# A nanobody interface with a phage head completion protein

## The target and its site

The target was a phage head completion protein from Eubacteriales, possibly a single domain of it.

Target sequence: MSAIIRNFKPYTLQKRTKKQNKSGQWVYDWEDVKTIDIAIYPANYTILTSANQKYAESTNTGLTPEKDIKAEINRIYVNDNEVYEITFSNPIGKFTQLYLKQVIFNG

The site centred on strands bearing target Y41, L63, I92, F95 and Q97. It was bordered by loop residues F8, G93 and K94 and by helical residues including N7 and I47. The binder was a 112-residue nanobody, numbered sequentially along its chain rather than by an antibody scheme.

Starting binder: EVQLVESGGGLVQAGGSLRLSCVASGINIEFRLMAWYRQPPGNERDWVATIFYDITDVADSVKGRFTVSRDNAKNTLYLQMNSLEPEDTATYYCWDSALDIWGQGTLVTVSS

In silico complex, binder last:
């Protein structure tokens, strides 16, 4: 273990899948893949700006030892009312950097 | 304009130490994911160390010898390199992930 894991918390990694509903229509759904540890922080606004629209939409940044995370295929499940959409993922050394958009569902 | 400027490279004997500095201007480095990379002569750029908030990590090849840190008051990222080996010879680059920008590099040469 390369770091002290005080800021890493477990989250469910999900993937988008395509299913047919009872009417035979193709719809998208989310399936659990596994539990992963992520350190998630607020995005630092001062330089996320200007030239890169994907980073400008992010509310949070994160770091995880998990590999093989792909934006638009995966998302981070927190609970029934909260997920993080992944706007960008970037492998860096032993970690994957994530740019995240917090999505809160109102009941 | 954002700039990253590395310094502190030079010639050092095996077993010696160097501290590299990366002074940032145009951004505040305090909460950013930043990294050190190195490019050995004739080879590709390799990851050396990462810092993000209070999380740091280094490549296995330098673990126990290199430490990454930052001084927020000086807006400067550091790489402390101890017990240097000839295989550590490279140009060292500082990198900011959010902007995907690099410094111009500082050459470290480790002689046997």
């Amino acid at each position: 273990m390369s770091a002290i894991i005080r800021n890493f918390k477990p989250y469910t990694l999900q993937k988008r899948t395509k299913k047919q509903n009872k009417s035979g229509q193709w719809v998208y759904d989310w399936e659990d893949v596994k539990t992963i540890d992520i350190a998630i922080y607020p995005a630092n606004y001062t330089i996320l700006t200007s030239a890169n629209q994907k980073y400008a939409e992010s509310t949070n940044t994160g770091l995880t030892p998990e590999k093989d995370i792909k934006a638009e295929i995966n998302r981070i499940y927190v609970n029934d009312n909260e997920v993080y959409e992944i706007t960008f993922s970037n492998p860096i050394g032993k970690f994957t950097q994530l740019y995240l958009k917090q999505v809160i569902f109102n009941g | 304009e954002v700039q990253l400027v590395e310094s502190g490279g030079g010639l050092v004997q095996a077993g010696g130490s160097l501290r590299l500095s990366c002074v940032a201007s145009g951004i505040n480095i305090e909460f950013r994911l930043m990294a050190w990379y190195r490019q050995p002569p004739g080879n590709e750029r390799d990851w050396v160390a990462t810092i993000f908030y209070d999380i740091t990590d280094v490549a296995d090849s330098v673990k126990g010898r290199f430490t990454v840190s930052r001084d927020n008051a000086k807006n400067t990222l550091y790489l402390q390199m101890n017990s240097l080996e000839p295989e550590d010879t490279a140009t060292y680059y500082c990198w900011d992930s959010a902007l995907d920008i690099w410094g111009q590099g500082t050459l470290v040469t480790v002689s046997s």

All structures and binding effects described here were computational predictions, not measurements. Each mutant was built from, and compared with, the current lead, which at first was the starting binder.

## Contacts around target Y41 and I92

The mutant carrying L33→Q and F52→K was classified by prediction as strongly affinity-reducing. Binder L33, in CDR1, had packed against target I92 and Q97, while F52, in CDR2, had rested on target Y41 and L63. The mutant could not be placed reliably on the target. Polar and charged groups probably suited these largely nonpolar contacts poorly, although the two effects could not be separated.

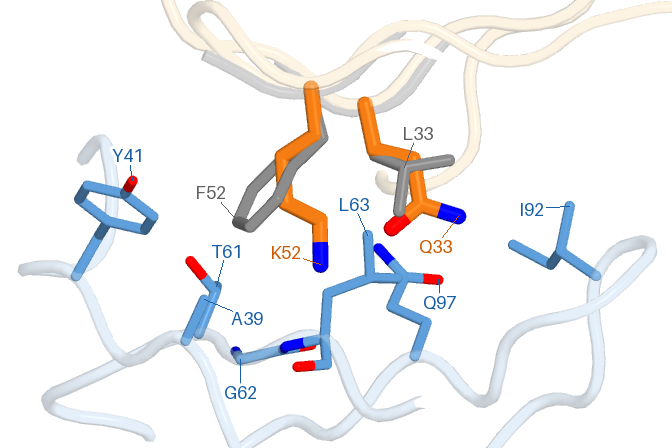
Binder edits F52→K and L33→Q overlaid on the earlier pose near target Y41, L63, I92 and Q97, with old side chains gray, new ones orange and target residues blue. Only one of the repeated predictions is pictured each time, with dashes for its possible hydrogen bonds; the text goes by what most predictions agree on, which may be fewer bonds.

Under L33→I and S97→Q, predicted affinity fell sharply. Binder S97, in CDR3, had hydrogen-bonded to target Q97, which L33 also touched. No dependable pose emerged. Isoleucine retains the hydrophobicity of leucine but branches nearer the backbone, and glutamine reaches farther than serine; this pair alone did not reveal which change mattered.

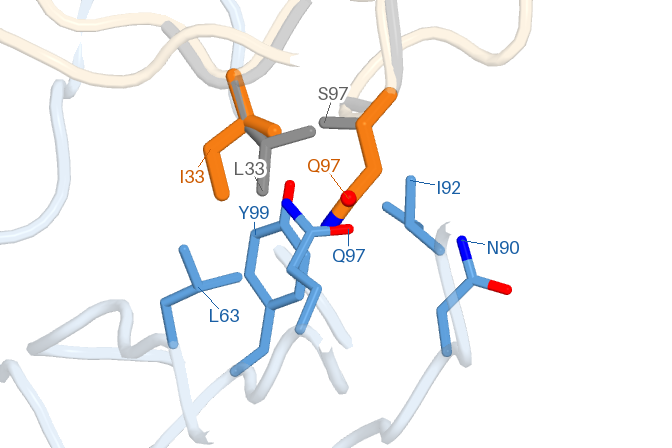
S97→Q and L33→I overlaid on the earlier pose near target I92, Q97 and Y99.

The variant with Y53→M and I55→V showed greatly reduced binding in the model. In CDR2, Y53 had packed on target Y41 and hydrogen-bonded to the backbone of target P42, while I55 had contacted target F8, L63 and F95. The pose became uncertain. The edits removed an aromatic ring with its hydroxyl and shortened a hydrophobic side chain, either of which could have loosened the fit.

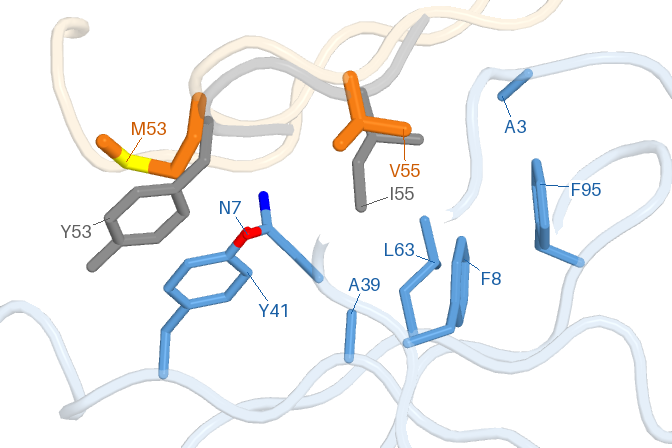
I55→V and Y53→M overlaid on the earlier pose near target F8, Y41, L63 and F95.

With Y53→F alone, the binder was predicted to underperform the current lead. The ring still packed on target Y41, but the hydrogen bond to P42 disappeared, suggesting that the hydroxyl had been useful. Elsewhere, binder T50 gained packing on target I92, and framework W47 lost its contact with target K94.

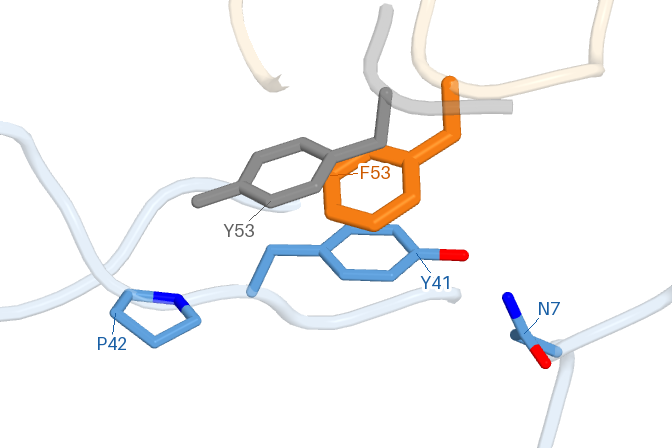
Y53→F beside target N7, Y41 and P42.

Prediction classed the single edit L33→Q as strongly affinity-reducing. Where leucine had packed on target I92 and Q97, glutamine yielded no trustworthy binding mode. This edit was therefore enough for a large predicted loss without F52→K, plausibly because an amide could not reproduce the close nonpolar fit of leucine.

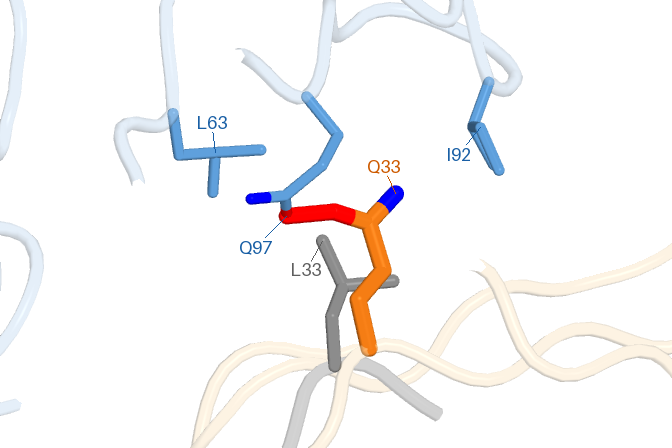
L33→Q beside target L63, I92 and Q97.

Under Y53→M alone, modelled affinity dropped steeply, and the binder's position was unresolved. Methionine offered neither a flat ring for target Y41 nor a hydrogen-bond donor for P42. The milder loss with phenylalanine suggested that the ring mattered in addition to the hydroxyl.

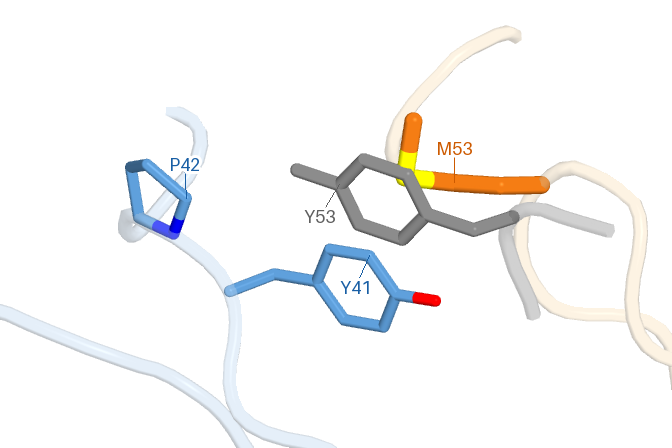
Y53→M overlaid on the earlier pose near target Y41 and P42.

## CDR3 and the neighbouring strand contacts

The S97→Q variant showed improved predicted binding and became the current lead. Serine had hydrogen-bonded only to target Q97. Glutamine hydrogen-bonded to target Y55, Q97 and Y99 and also packed against the latter two. Its longer reach and its amide, which can both donate and accept hydrogen bonds, appeared well matched to this polar patch. The result also implicated L33→I in the earlier loss when the two were paired.

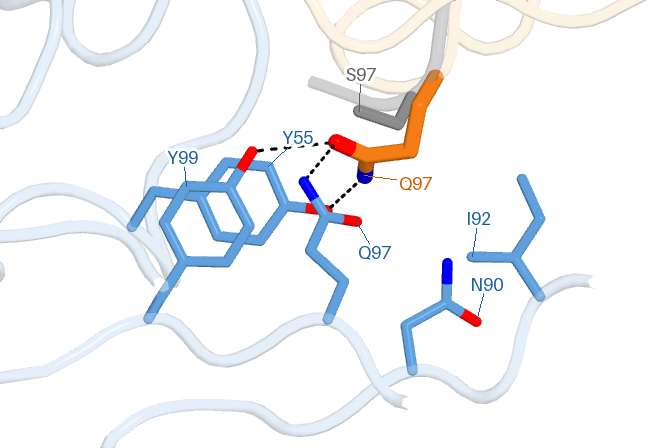
S97→Q beside target Y55, Q97 and Y99.

When F52→A and I55→P were included, the binder was expected to fall far behind the current lead. F52 had covered target Y41, T61, G62 and L63, and I55 had packed on target F8, L63 and F95. The model gave no settled pose. Alanine removed most of a packing surface and proline constrained the CDR2 backbone, so either could have been responsible.

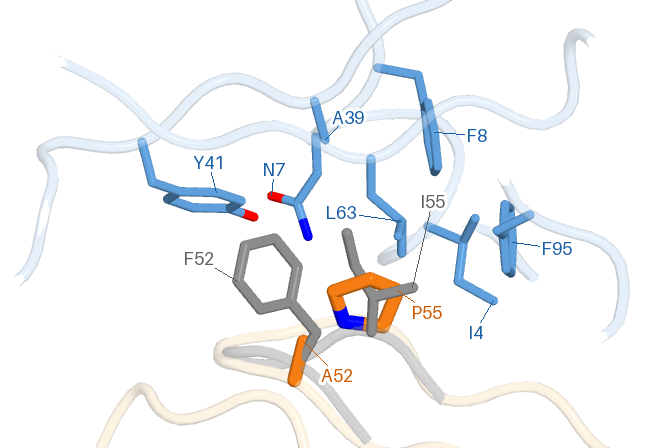
I55→P and F52→A overlaid on the earlier pose near target F8, Y41, L63 and F95.

The mutant combining Y53→F and L99→F was computed to be strongly affinity-reducing. Binder F53 again kept its packing on target Y41 without the bond to P42. In CDR3, L99 had only grazed target A51, whereas F99 packed on target S50. The loss exceeded that of Y53→F alone, hinting that the bulkier residue 99 was unhelpful, although the two mutants came from different leads.

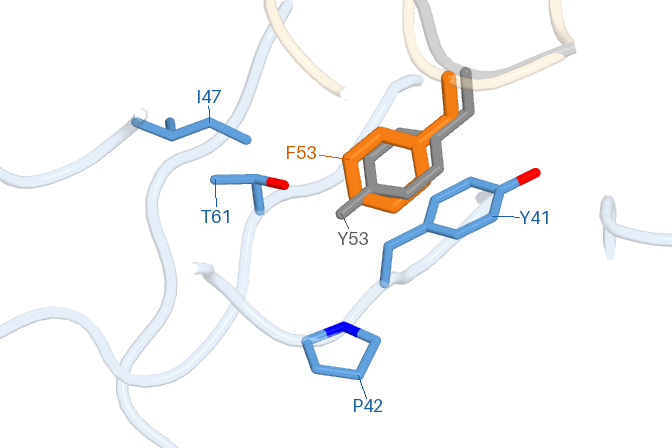
Y53→F beside target Y41, P42 and T61.

Under Q97→I, the binder's predicted affinity moved far downward, and no credible pose remained. Glutamine had formed hydrogen bonds with target Y55, Q97 and Y99, which an isoleucine side chain cannot make. Together with the serine result, this suggested that binder position 97 needed polarity and benefited from length.

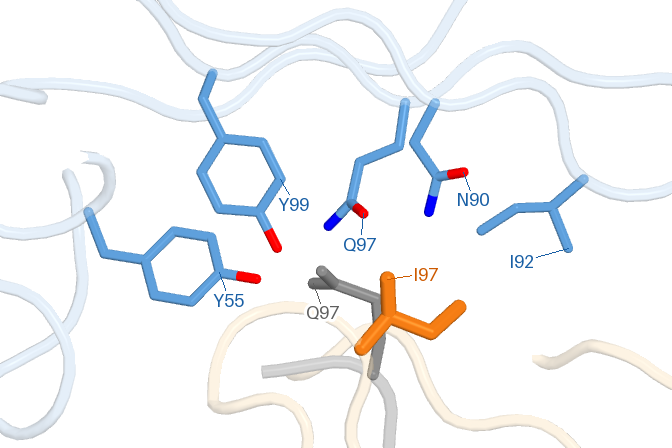
Q97→I beside target Y55, Q97 and Y99.

The A35→P variant showed much weaker modelled binding. Alanine, at the end of CDR1, had made no consistent target contact, while proline packed on target I92. Binder Q97 also gained packing on I92 but lost both its hydrogen bond and its packing with target Q97. The new nonpolar contacts apparently did not compensate, and proline may also have strained the local backbone.

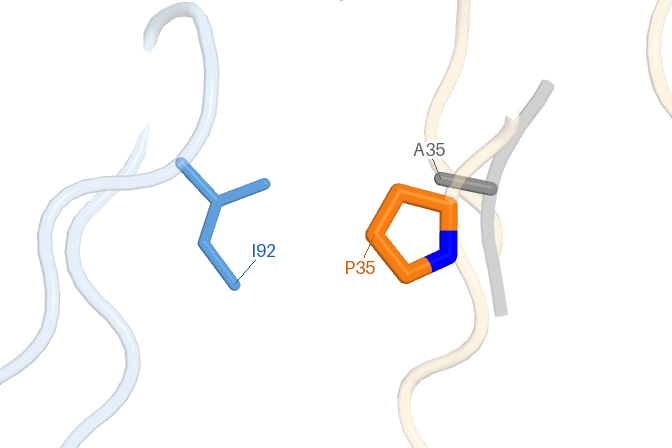
A35→P beside target I92.

## CDR1 and CDR2 around target L63

With E30→D and I55→L present, the binder was predicted to bind far less well than the current lead. E30, in CDR1, had no persistent target contact, whereas I55 had packed on target F8, L63 and F95. The mutant lacked a reliable pose. Altered branching at position 55 was a plausible cause, but an indirect effect of the shorter acid on CDR1 could not be excluded.

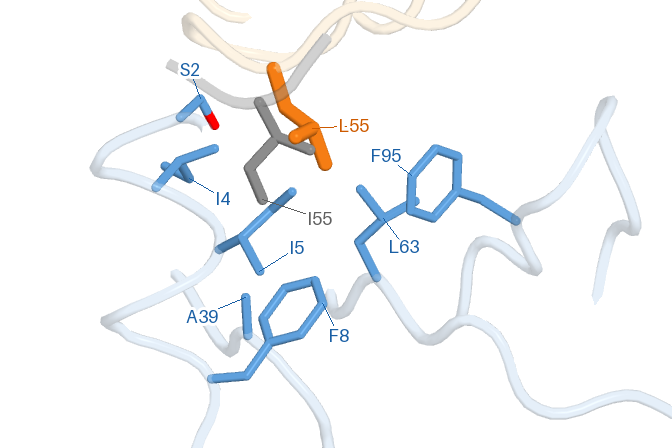
I55→L beside target F8, L63 and F95.

The pairing of L33→V and F52→Y fell into the strongly affinity-reducing class of predictions, with no well-defined binding mode. Valine shortened the side chain that had reached target I92 and Q97. Tyrosine added a hydroxyl to the ring that had lain against target Y41, T61, G62 and L63. Either chemically modest change might have disturbed a close fit.

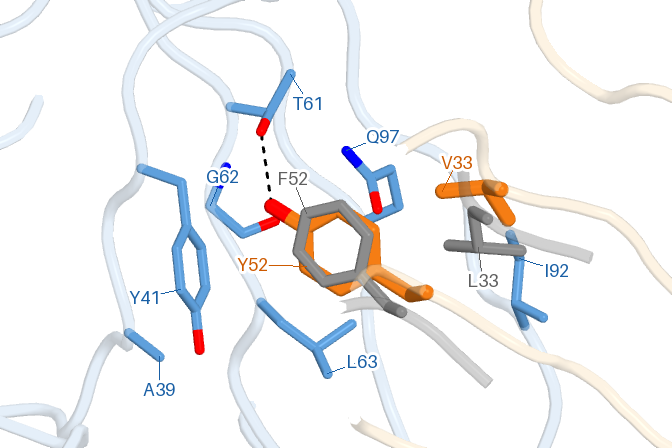
F52→Y and L33→V beside target Y41, T61, L63, I92 and Q97.

Under F52→L and Y53→P, computed affinity declined sharply. Both original rings had packed on target Y41, with F52 extending to target L63 and Y53 bonding to the P42 backbone. The mutant could not be positioned with confidence. Losing the adjacent aromatics and restricting the loop with proline probably undermined this part of the interface.

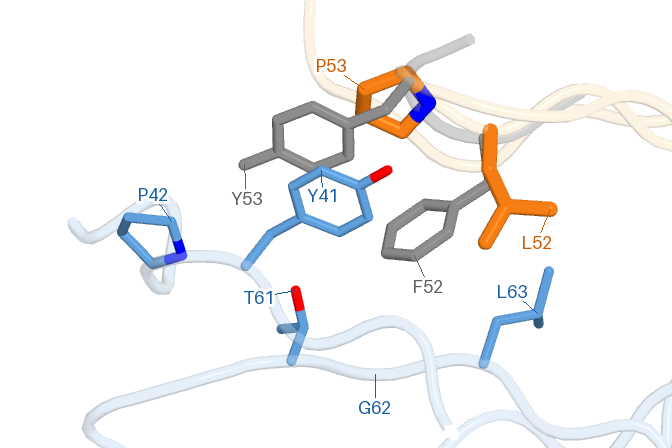
F52→L and Y53→P overlaid on the earlier pose near target Y41, P42 and L63.

The variant with T50→I and D54→E showed improved binding in the prediction and became the current lead, retaining Q97. In CDR2, T50 had only brushed target I92, whereas isoleucine packed on target L63, I92 and F95. E54 kept the hydrogen bonds that aspartate had made to target N7 and Y41 and added packing on N7. Binder I55 lost its contact with F95. Fuller coverage of the hydrophobic patch and the longer acid could both have helped, and neither was tested alone.

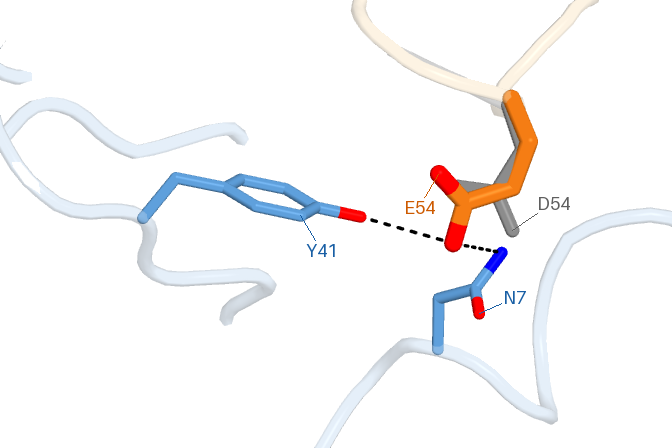
D54→E beside target N7 and Y41.

With L33→P included, the binder was expected to trail the current lead by a wide margin. The packing of leucine on target I92 and Q97 gave way to an uncertain pose. Proline is shorter and restricts the backbone, so this result again suggested a need for the shape and reach of leucine.

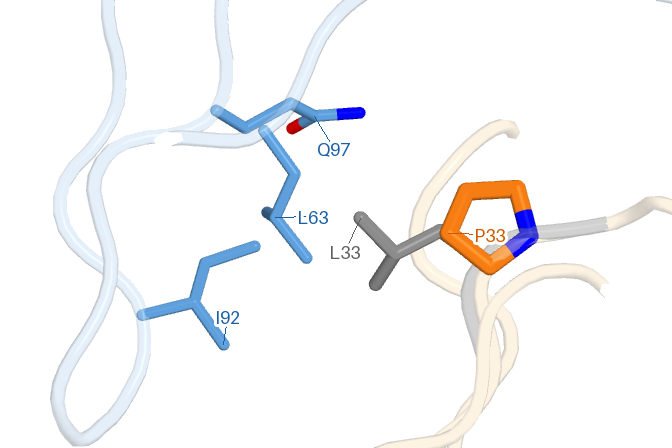
L33→P overlaid on the earlier pose near target L63, I92 and Q97.

The mutant bearing F52→W and T56→E was predicted to be affinity-enhancing and became the current lead. Tryptophan preserved the packing on target Y41, T61, G62 and L63 and extended it to A39. Binder residue 56, also in CDR2, made only marginal contact with target I4 before and after. The contacts thus pointed to the larger ring, although its effect was not isolated. Binder Y53 lost its bond to P42 and binder Q97 its packing on target Y99, so neither interaction appeared indispensable in this setting.

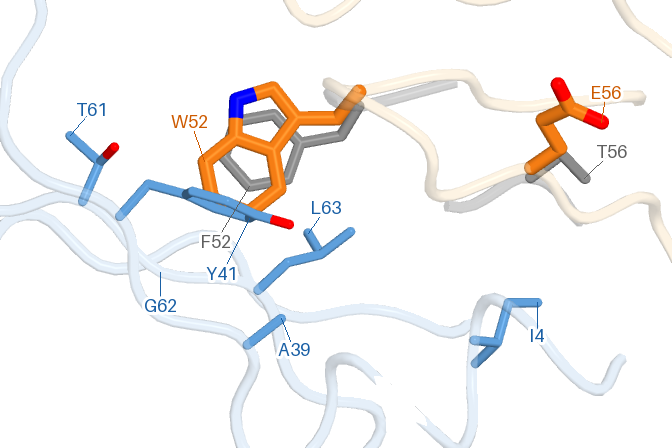
F52→W and T56→E beside target I4, A39, Y41 and L63.

Under I50→T and A98→L, predicted affinity moved downward. Reverting to threonine gave up the packing on target L63, I92 and F95, leaving a faint contact with I92. In CDR3, A98 had grazed target I47 and A51, whereas leucine packed on target T46, I47 and Y55. Binder I55 regained target F95 and binder Q97 regained packing on target Y99, but binder R32 lost target I47. The gains seemingly did not offset the lost packing, though the separate effects remained unknown.

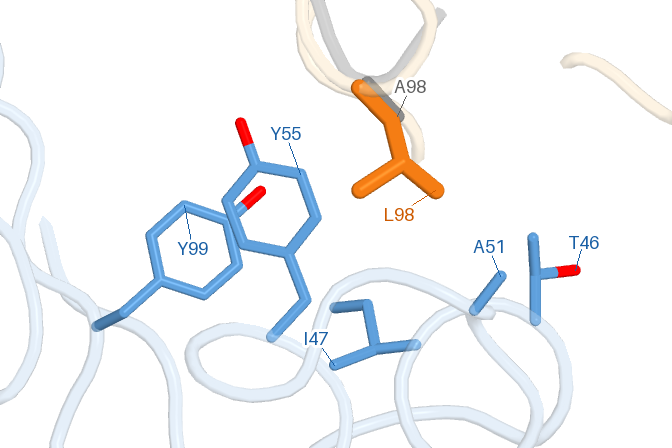
A98→L beside target T46, I47, A51 and Y55.

## The assembled interface

The best design overall carried T50→I, F52→W, D54→E, T56→E and S97→Q. It was predicted to bind far better than the starting nanobody, and its interface was modelled with confidence.

Final binder: EVQLVESGGGLVQAGGSLRLSCVASGINIEFRLMAWYRQPPGNERDWVAIIWYEIEDVADSVKGRFTVSRDNAKNTLYLQMNSLEPEDTATYYCWDQALDIWGQGTLVTVSS

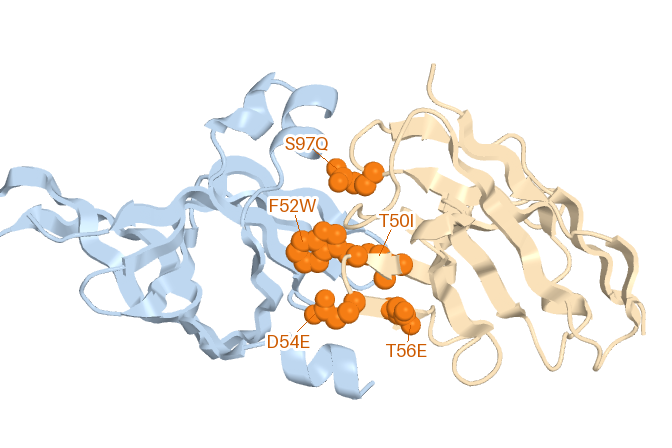
The whole final complex, with the target pale blue, the binder pale orange and side chains that differ from the start as orange spheres.

The predictions favored well-fitted hydrophobic side chains over target L63, I92 and F95: leucine at binder position 33 and isoleucine at 50 and 55, with binder W95 also resting on I92. Around target Y41 they favored adjacent aromatics, a broad tryptophan at binder position 52 and tyrosine at 53. Support for I50, W52 and I55 came only from paired edits.

The polar margins were best served, in the models, by glutamine at binder position 97, bonding to target Q97 and Y99, and by an acid at 54, bonding to target N7 and Y41. Target K94 formed salt bridges with binder D57 and D60 and a hydrogen bond with the V58 backbone, although binder K63 placed a like charge nearby. The residues around K94 just named were never varied.

The predictions argued against replacing binder L33, removing the ring or hydroxyl of Y53, or making position 97 nonpolar. Every mutant that introduced proline, at binder position 33, 35, 53 or 55, also fared much worse. Even conservative swaps warranted caution, since the modelled interface appeared to depend on side-chain shape as well as hydrophobicity.